# A minibinder for a SAR202 methyltransferase domain protein

The binder covers a surface of mixed character, where exposed hydrophobic side chains on helices and loops lie among charged ones. The target is a methyltransferase type 12 domain-containing protein from a SAR202 cluster bacterium, and the binder has 94 residues.

Target sequence: MSQKTEQPLPTQALADALDPLRILAQLPLRPYQYLGDFRCGTGALTIPLAKHVFDGKVYATDESVSVREELEKNLSDTHLSNTIVYDQKEEDSTVDPDSLDGAVVALALSTTKTSKAAFLKRVAKLMKHGAWVAIIEWTKAESPDGPSMQKRLDEVEITEIGQQAGFRFAEKRNLSSHYYLVLLRK

Starting binder: GGDRRRRRRGDDDEDEEEEEREEREYRKRLREDDDEEDIIDRLYSLGYQIRVLLYYIEENGKLSEYDERKLDDKIEQLEELLRRLEEQEKRRRR

Computed backbone of the complex, before any changes:
Amino acid sequence: MSQKTEQPLPTQALADALDPLRILAQLPLRPYQYLGDFRCGTGALTIPLAKHVFDGKVYATDESVSVREELEKNLSDTHLSNTIVYDQKEEDSTVDPDSLDGAVVALALSTTKTSKAAFLKRVAKLMKHGAWVAIIEWTKAESPDGPSMQKRLDEVEITEIGQQAGFRFAEKRNLSSHYYLVLLRK
Amino acid sequence: GGDRRRRRRGDDDEDEEEEEREEREYRKRLREDDDEEDIIDRLYSLGYQIRVLLYYIEENGKLSEYDERKLDDKIEQLEELLRRLEEQEKRRRR
Repeated sequence: MSQKTEQPLPTQALADALDPLRILAQLPLRPYQYLGDFRCGTGALTIPLAKHVFDGKVYATDESVSVREELEKNLSDTHLSNTIVYDQKEEDSTVDPDSLDGAVVALALSTTKTSKAAFLKRVAKLMKHGAWVAIIEWTKAESPDGPSMQKRLDEVEITEIGQQAGFRFAEKRNLSSHYYLVLLRK
Repeated sequence: GGDRRRRRRGDDDEDEEEEEREEREYRKRLREDDDEEDIIDRLYSLGYQIRVLLYYIEENGKLSEYDERKLDDKIEQLEELLRRLEEQEKRRRR
């Protein structure tokens, strides 16, 4: 029974289902941006983002030590030098406040163990005025993947949580029948 | 597409003007920062940027004048990087 883990990390499952470049196409990316990837997994979105923002930087964090270690290993197999993997406990000394141009919160908001508003307030603290945040979540379509239907969020709920954290709604985009993206601005 | 572009981004002309200024400053810094060992990596990154832009254009179904300028700028960057790569290869053959 320890043959457990046929389930990939949520962000890996997302990247397996959709070409990551199609996801990046929904983001207002520029090659010099400083970005955050909050609950980054083993780099399914981190690495494409870092490749795109070649003259910028990606700050990537995940609460799991083993996941962060695997991401660092994956990054060492690339020639990318613009990614910093960090422990959330060291965030204040790693990422300056008001310094990020954008952030991705992929498949993390609905599943966070902390208050959703507190999570987004933490993100907002690090972001420049006018910066974008992309929240990627599961739709409420029936599927064997993702959290239970009662835990799933819709764009109205995400917008309300974002407003509590100081963000405003910019737009929503469907990525597939099972995933969508809400873009917020600080 | 064009009518809905503003609503999908939720922004106005100020955001586009600011982006264009930032792109101009970025292009200027690229010309001043001549790190030849990054040429291949820059080509890969530029390829990703172009592919992302093409996906964006495909989704909207129409190439706006703004998107045309962005694509032209990236093609120009590509041509410059290829020229620098050729210069690097000639130097290596000596």

All structures and effects on binding here come from computation, not from experiment. Mutations are always in the binder, and each mutant is built on and compared with the baseline, the best design so far.

## Helix 1 and the binder's periphery

What do E22R and E23D do in helix 1?

Result: The pair is predicted to be helpful and becomes the baseline. Binder R22 still lies against target Y32, giving up glutamate's hydrogen bond but gaining a salt bridge to target D101, despite the nearby positive K128. E23 only grazes the target, whereas D23 pairs with target R30 and hydrogen-bonds to Y32. Better charge matching probably explains the gain.

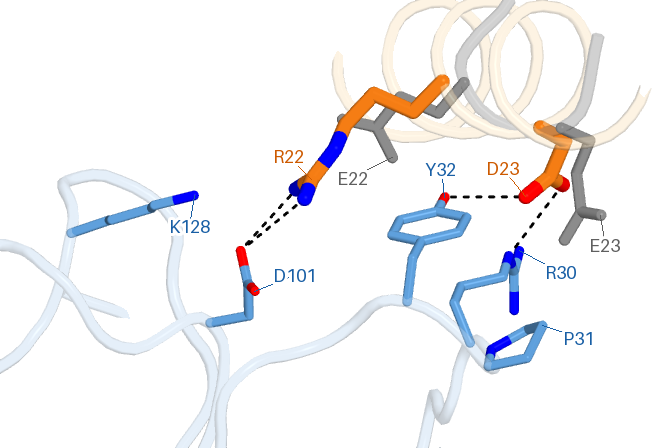
E22R and E23D near target R30, Y32, D101 and K128, with old side chains gray, new ones orange and target residues blue. The close-ups each come from a single predicted structure, whose polar contacts are dashed; some don't hold up in repeat predictions, and the text doesn't count them.

What about R4L in a loop, with N60G in helix 2?

Result: These are predicted to be harmless, with no clear gain, so the baseline stays. L4 finds target P28, E171 and L183, where arginine has no stable contact. G60 loses a faint touch on target R173, and binder E59 gains a hydrogen bond to target Q26. Added contacts need not improve a design.

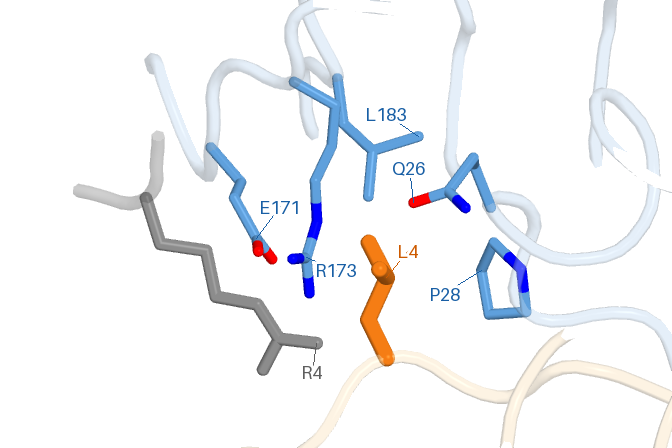
R4L near target P28, E171 and L183, with the old binder overlaid on the new pose.

How does helix 1 respond to R22M and Y26A?

Result: The prediction is that they are very harmful. M22 keeps contact with target Y32 but cannot form a salt bridge to D101. Alanine lacks the ring that covers target P31, Y32 and D55, and the hydroxyl that bonds to D55. The binder shifts, and its D23 loses both polar links.

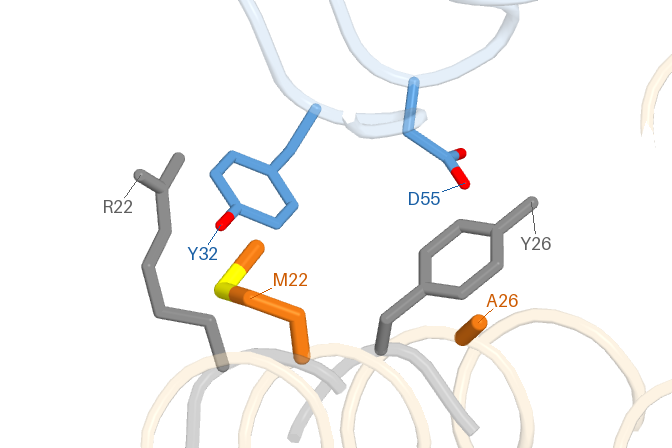
R22M and Y26A near target Y32 and D55, with the old binder overlaid on the new pose.

## Helix 2 and the neighboring aromatic patch

What follows from S45T and E59D in helix 2?

Result: This mutant is predicted to be harmful. T45 still meets target F54 but loses serine's hydrogen bond to the backbone of target K51. D59 keeps the salt bridge to target R22 and adds a bond to Q26, while binder Q49 gains one to the backbone of target H52. The lost serine bond may outweigh these additions.

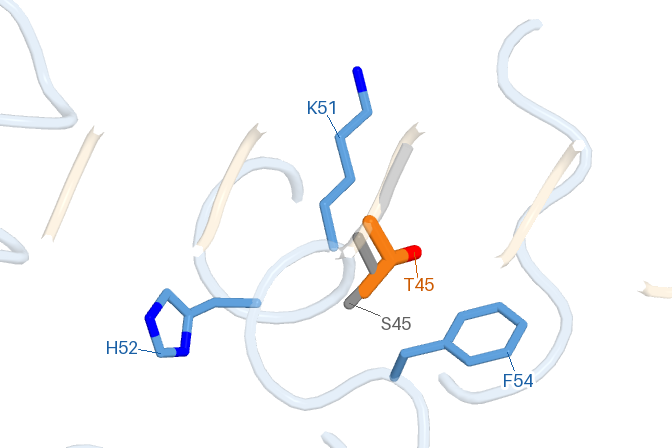
S45T beside target K51, H52 and F54.

What happens with Y48W and V52L, both in helix 2?

Result: Together they are predicted to be harmful. W48 keeps tyrosine's contacts with target L21, P48 and K51, adding H52 and a bond to the P48 backbone. L52 adds target L21 to valine's L24, A25 and H52. These richer contacts do not explain the decline.

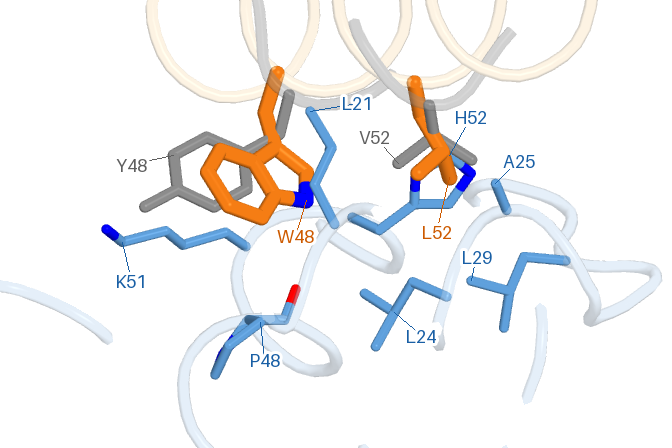
Y48W and V52L among target L21, L24, A25, P48, K51 and H52.

How do R22I and Y26M fare in helix 1?

Result: A very harmful effect is predicted. I22 touches target Y32 without a charge for D101. M26 reaches target D55 but loses tyrosine's hydrogen bond and its hold on P31 and Y32. Again the binder shifts and its D23 loses its links, suggesting that greasy side chains cannot replace this arginine and tyrosine pair.

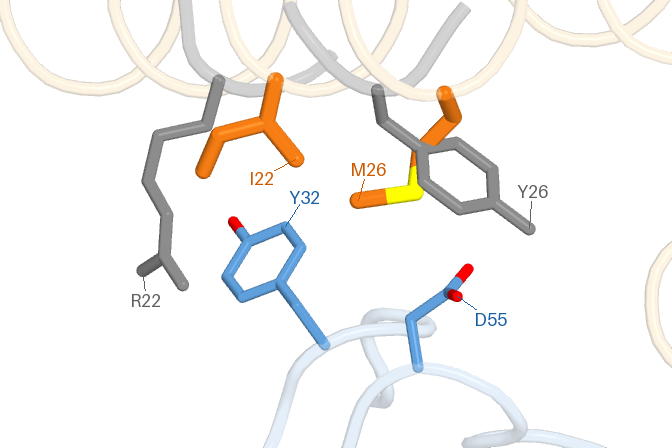
Y26M and R22I near target Y32 and D55, with the old binder overlaid on the new pose.

What if Y26V in helix 1 accompanies V52M in helix 2?

Result: The combination is predicted to be very harmful. No reliable binding arrangement emerges, so new contacts are unknown. Valine lacks tyrosine's ring and hydroxyl for target P31, Y32 and D55, while methionine puts a long, flexible chain by target L24, A25 and H52. Every mutant lacking binder Y26 fares badly, though each carries a second mutation.

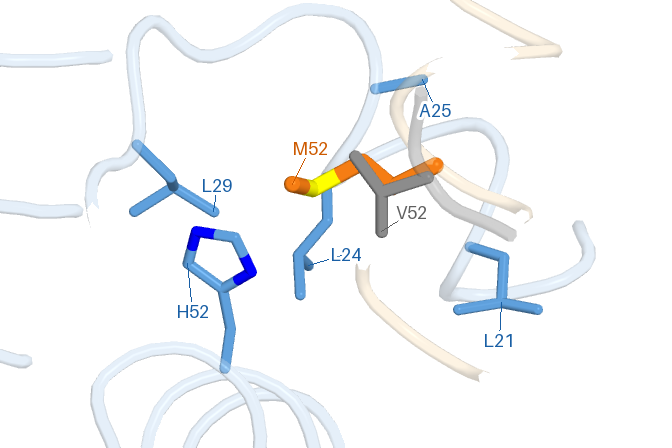
V52M near target L21, L24, A25 and H52.

What is the effect of Q49T and Y55F in helix 2?

Result: They are predicted to be very harmful, leaving the binder's placement uncertain. In the baseline, Q49 rests on target P31 and H52, which threonine may be too short to reach. Binder Y55 lies on target L21 and R22 and bonds to D19 through a hydroxyl that phenylalanine lacks. Either loss could matter.

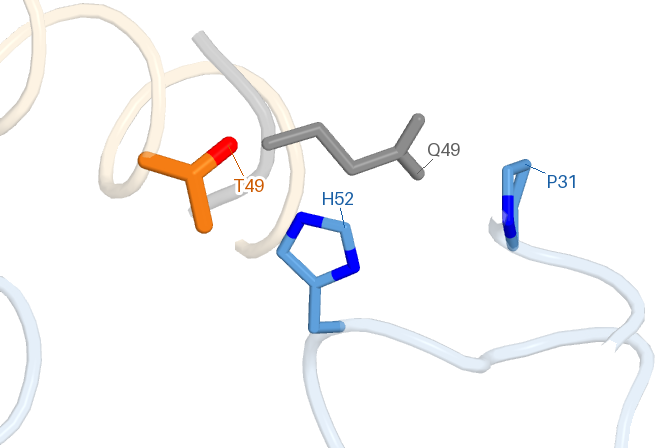
Q49T near target P31 and H52, with the mutant overlaid on the earlier design's pose.

What comes of D15N in helix 1 and R42Q in helix 2?

Result: Removing these charges is predicted to be very harmful, and no dependable complex is modelled. Baseline D15 only brushes target R168 and R185, but R42 lies on target F54 and forms a salt bridge with D55. Glutamine cannot supply that charge, making R42Q the likelier cause, though it is not tested alone.

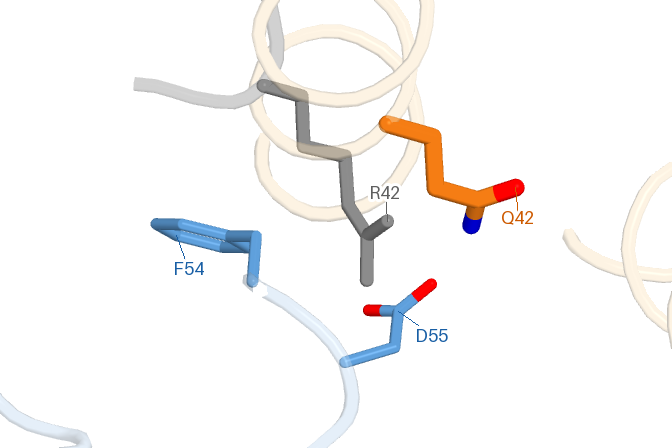
R42Q beside target F54 and D55.

## Where helices 2 and 3 meet the target

What do Y48F in helix 2 and Q77F in helix 3 bring?

Result: This mutant is predicted to be helpful and becomes the baseline. F48 keeps target L21 but leaves P48 and K51. F77 settles on target R30 and P31, where glutamine has no lasting contact, and a ring suits proline's nonpolar face. The binder shifts: its L46 meets target F54, its Y56 bonds to target D19 and its Q49 to the H52 backbone, while D41, Q49 and V52 each shed a packing contact. Neither mutation can be credited alone.

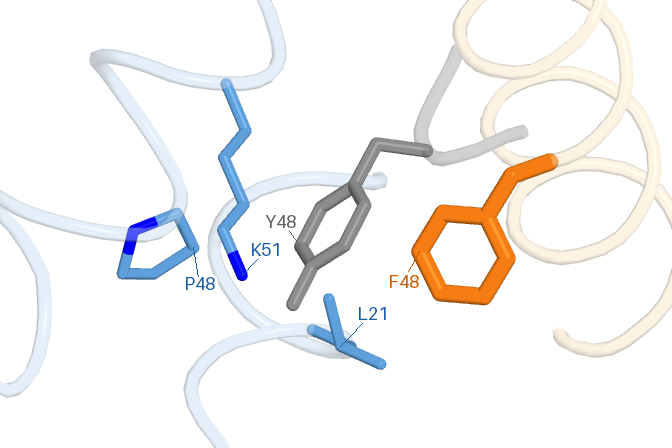
Y48F near target L21, P48 and K51.

How do Y56D in helix 2 and Y66E in helix 3 compare?

Result: The exchange is predicted to be very harmful. Y56 bonds to target D19 and covers L21, R22 and A25, whereas D56 only bonds to Q26. Y66 bonds to the target's Q26 backbone and lies on Q26 and L183, whereas E66 sits near the like-charged target E171. Lost packing and added repulsion plausibly both contribute.

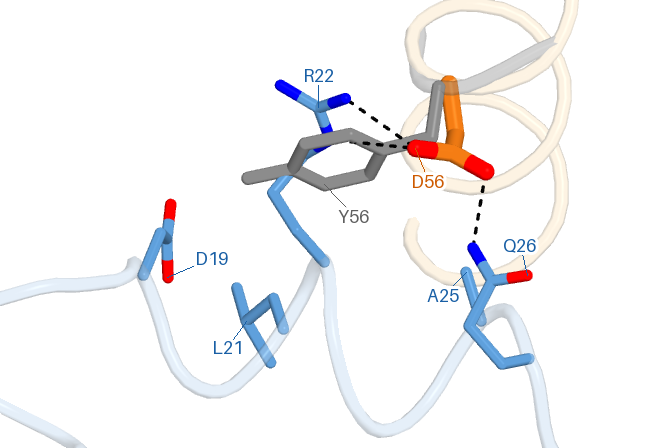
Y56D near target D19, L21, R22, A25 and Q26.

What about D33E in a loop, with V52I in helix 2?

Result: The pair is predicted to be helpful and is carried forward as the baseline. Position 33 has no persistent target contact either way, and I52, like valine, touches target L21. Binder K74 gains a bond to the target's L29 backbone, while binder E19 stops packing against target R30. Isoleucine may fit more snugly, but the contacts give no clear explanation.

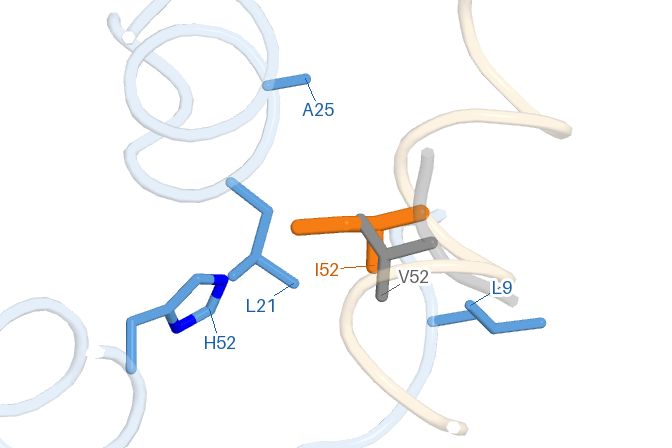
V52I near target L21, A25 and H52.

## Polar positions along the binder

What do D35S in a loop and D41L in helix 2 do?

Result: They are predicted to be very harmful, with no trustworthy placement of the binder. Neither aspartate holds the target steadily in the baseline, so contacts do not explain this. An effect on the binder's own fold or charge is possible.

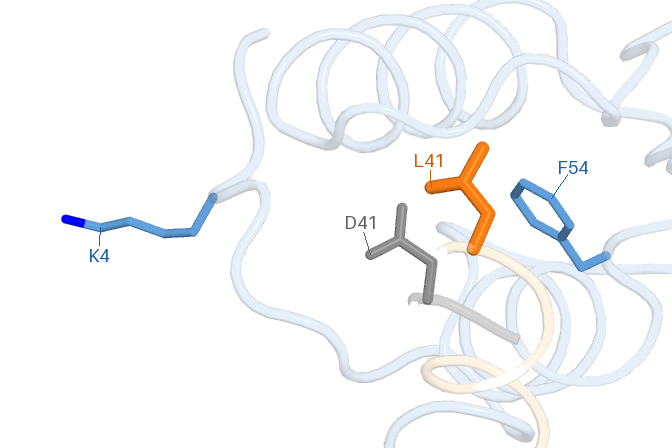
D41L near target K4 and F54.

What if D41L is paired with Q49R in helix 2?

Result: This too is predicted to be very harmful, and the complex is poorly defined. D41 has no stable contact to lose, but Q49 lies against target H52 and bonds to its backbone. Arginine is longer and charged, and may not fit there. D41L also remains a suspect.

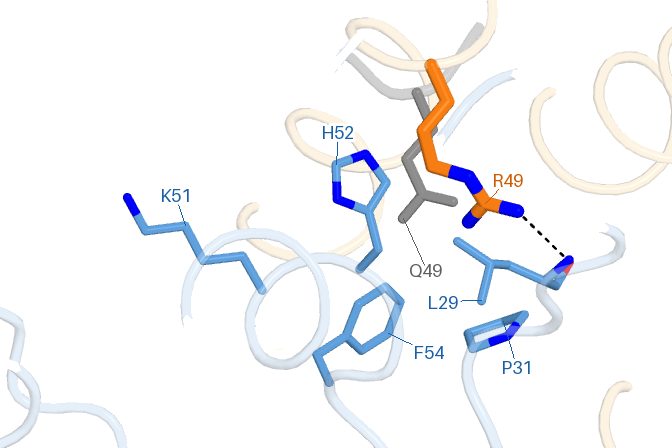
Q49R among target L29, P31, K51, H52 and F54.

How do R7Y in a loop and E59W in helix 2 fare?

Result: A very harmful outcome is predicted, without a credible bound position. Baseline R7 has no regular partner, while E59 forms a salt bridge with target R22. Tryptophan replaces that charge with bulk, which probably suits this polar edge poorly.

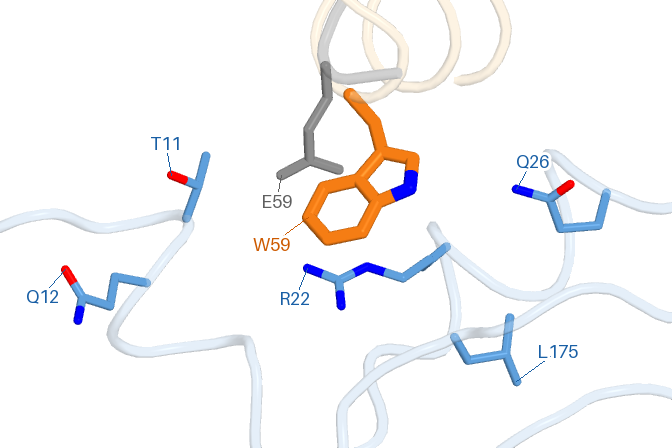
E59W near target Q12, R22, Q26 and L175.

What happens when D15L in helix 1 joins Q49R in helix 2?

Result: The mutant is predicted to be very harmful, again with no reliable arrangement. D15 now forms a salt bridge with target R168, which leucine cannot make, and Q49's fit against target H52 is at stake. Both Q49R mutants fare badly, but neither isolates it.

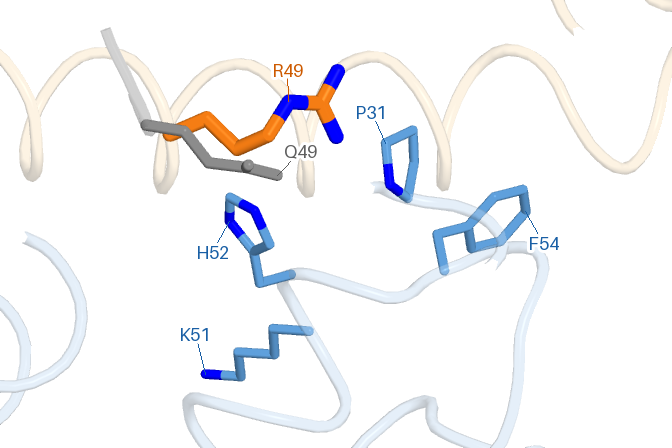
Q49R near target P31, K51, H52 and F54.

## What this target wants from a binder

The best design carries E22R, E23D, D33E, Y48F, V52I and Q77F. Its modelled interface is confident, and it is predicted to bind far better than the start.

Final binder: GGDRRRRRRGDDDEDEEEEERRDREYRKRLREEDDEEDIIDRLYSLGFQIRILLYYIEENGKLSEYDERKLDDKIEFLEELLRRLEEQEKRRRR

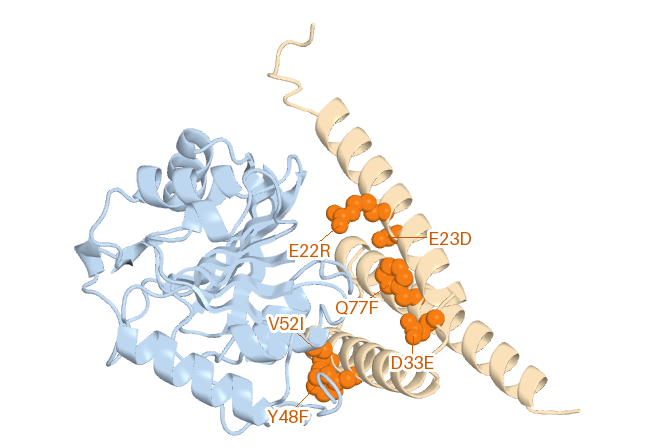
The final complex, with the target pale blue, the binder pale orange and side chains that differ from the start as orange spheres.

The predictions favor matched charges. Binder acids at 12, 15, 19, 23, 59, 67 and 73 meet the target's arginines R22, R30, R168, R173 and R185, while binder R22 and R42 meet target D101 and D55.

They also favor tyrosines that both pack and hydrogen-bond: binder Y26 at target P31, Y32 and D55, Y56 at target D19 and L21, and Y66 at target Q26 and L183. Binder F48 and I52 cover target L21, and F77 covers target P31. Binder S45 and Q49 supply polar groups for the backbone of target K51 and H52.

The predictions weigh against removing those tyrosines, neutralizing salt bridges, substituting binder S45 or Q49, and combining W48 with L52. Because the mutations come in pairs, these preferences are inferences, best supported where several mutants agree.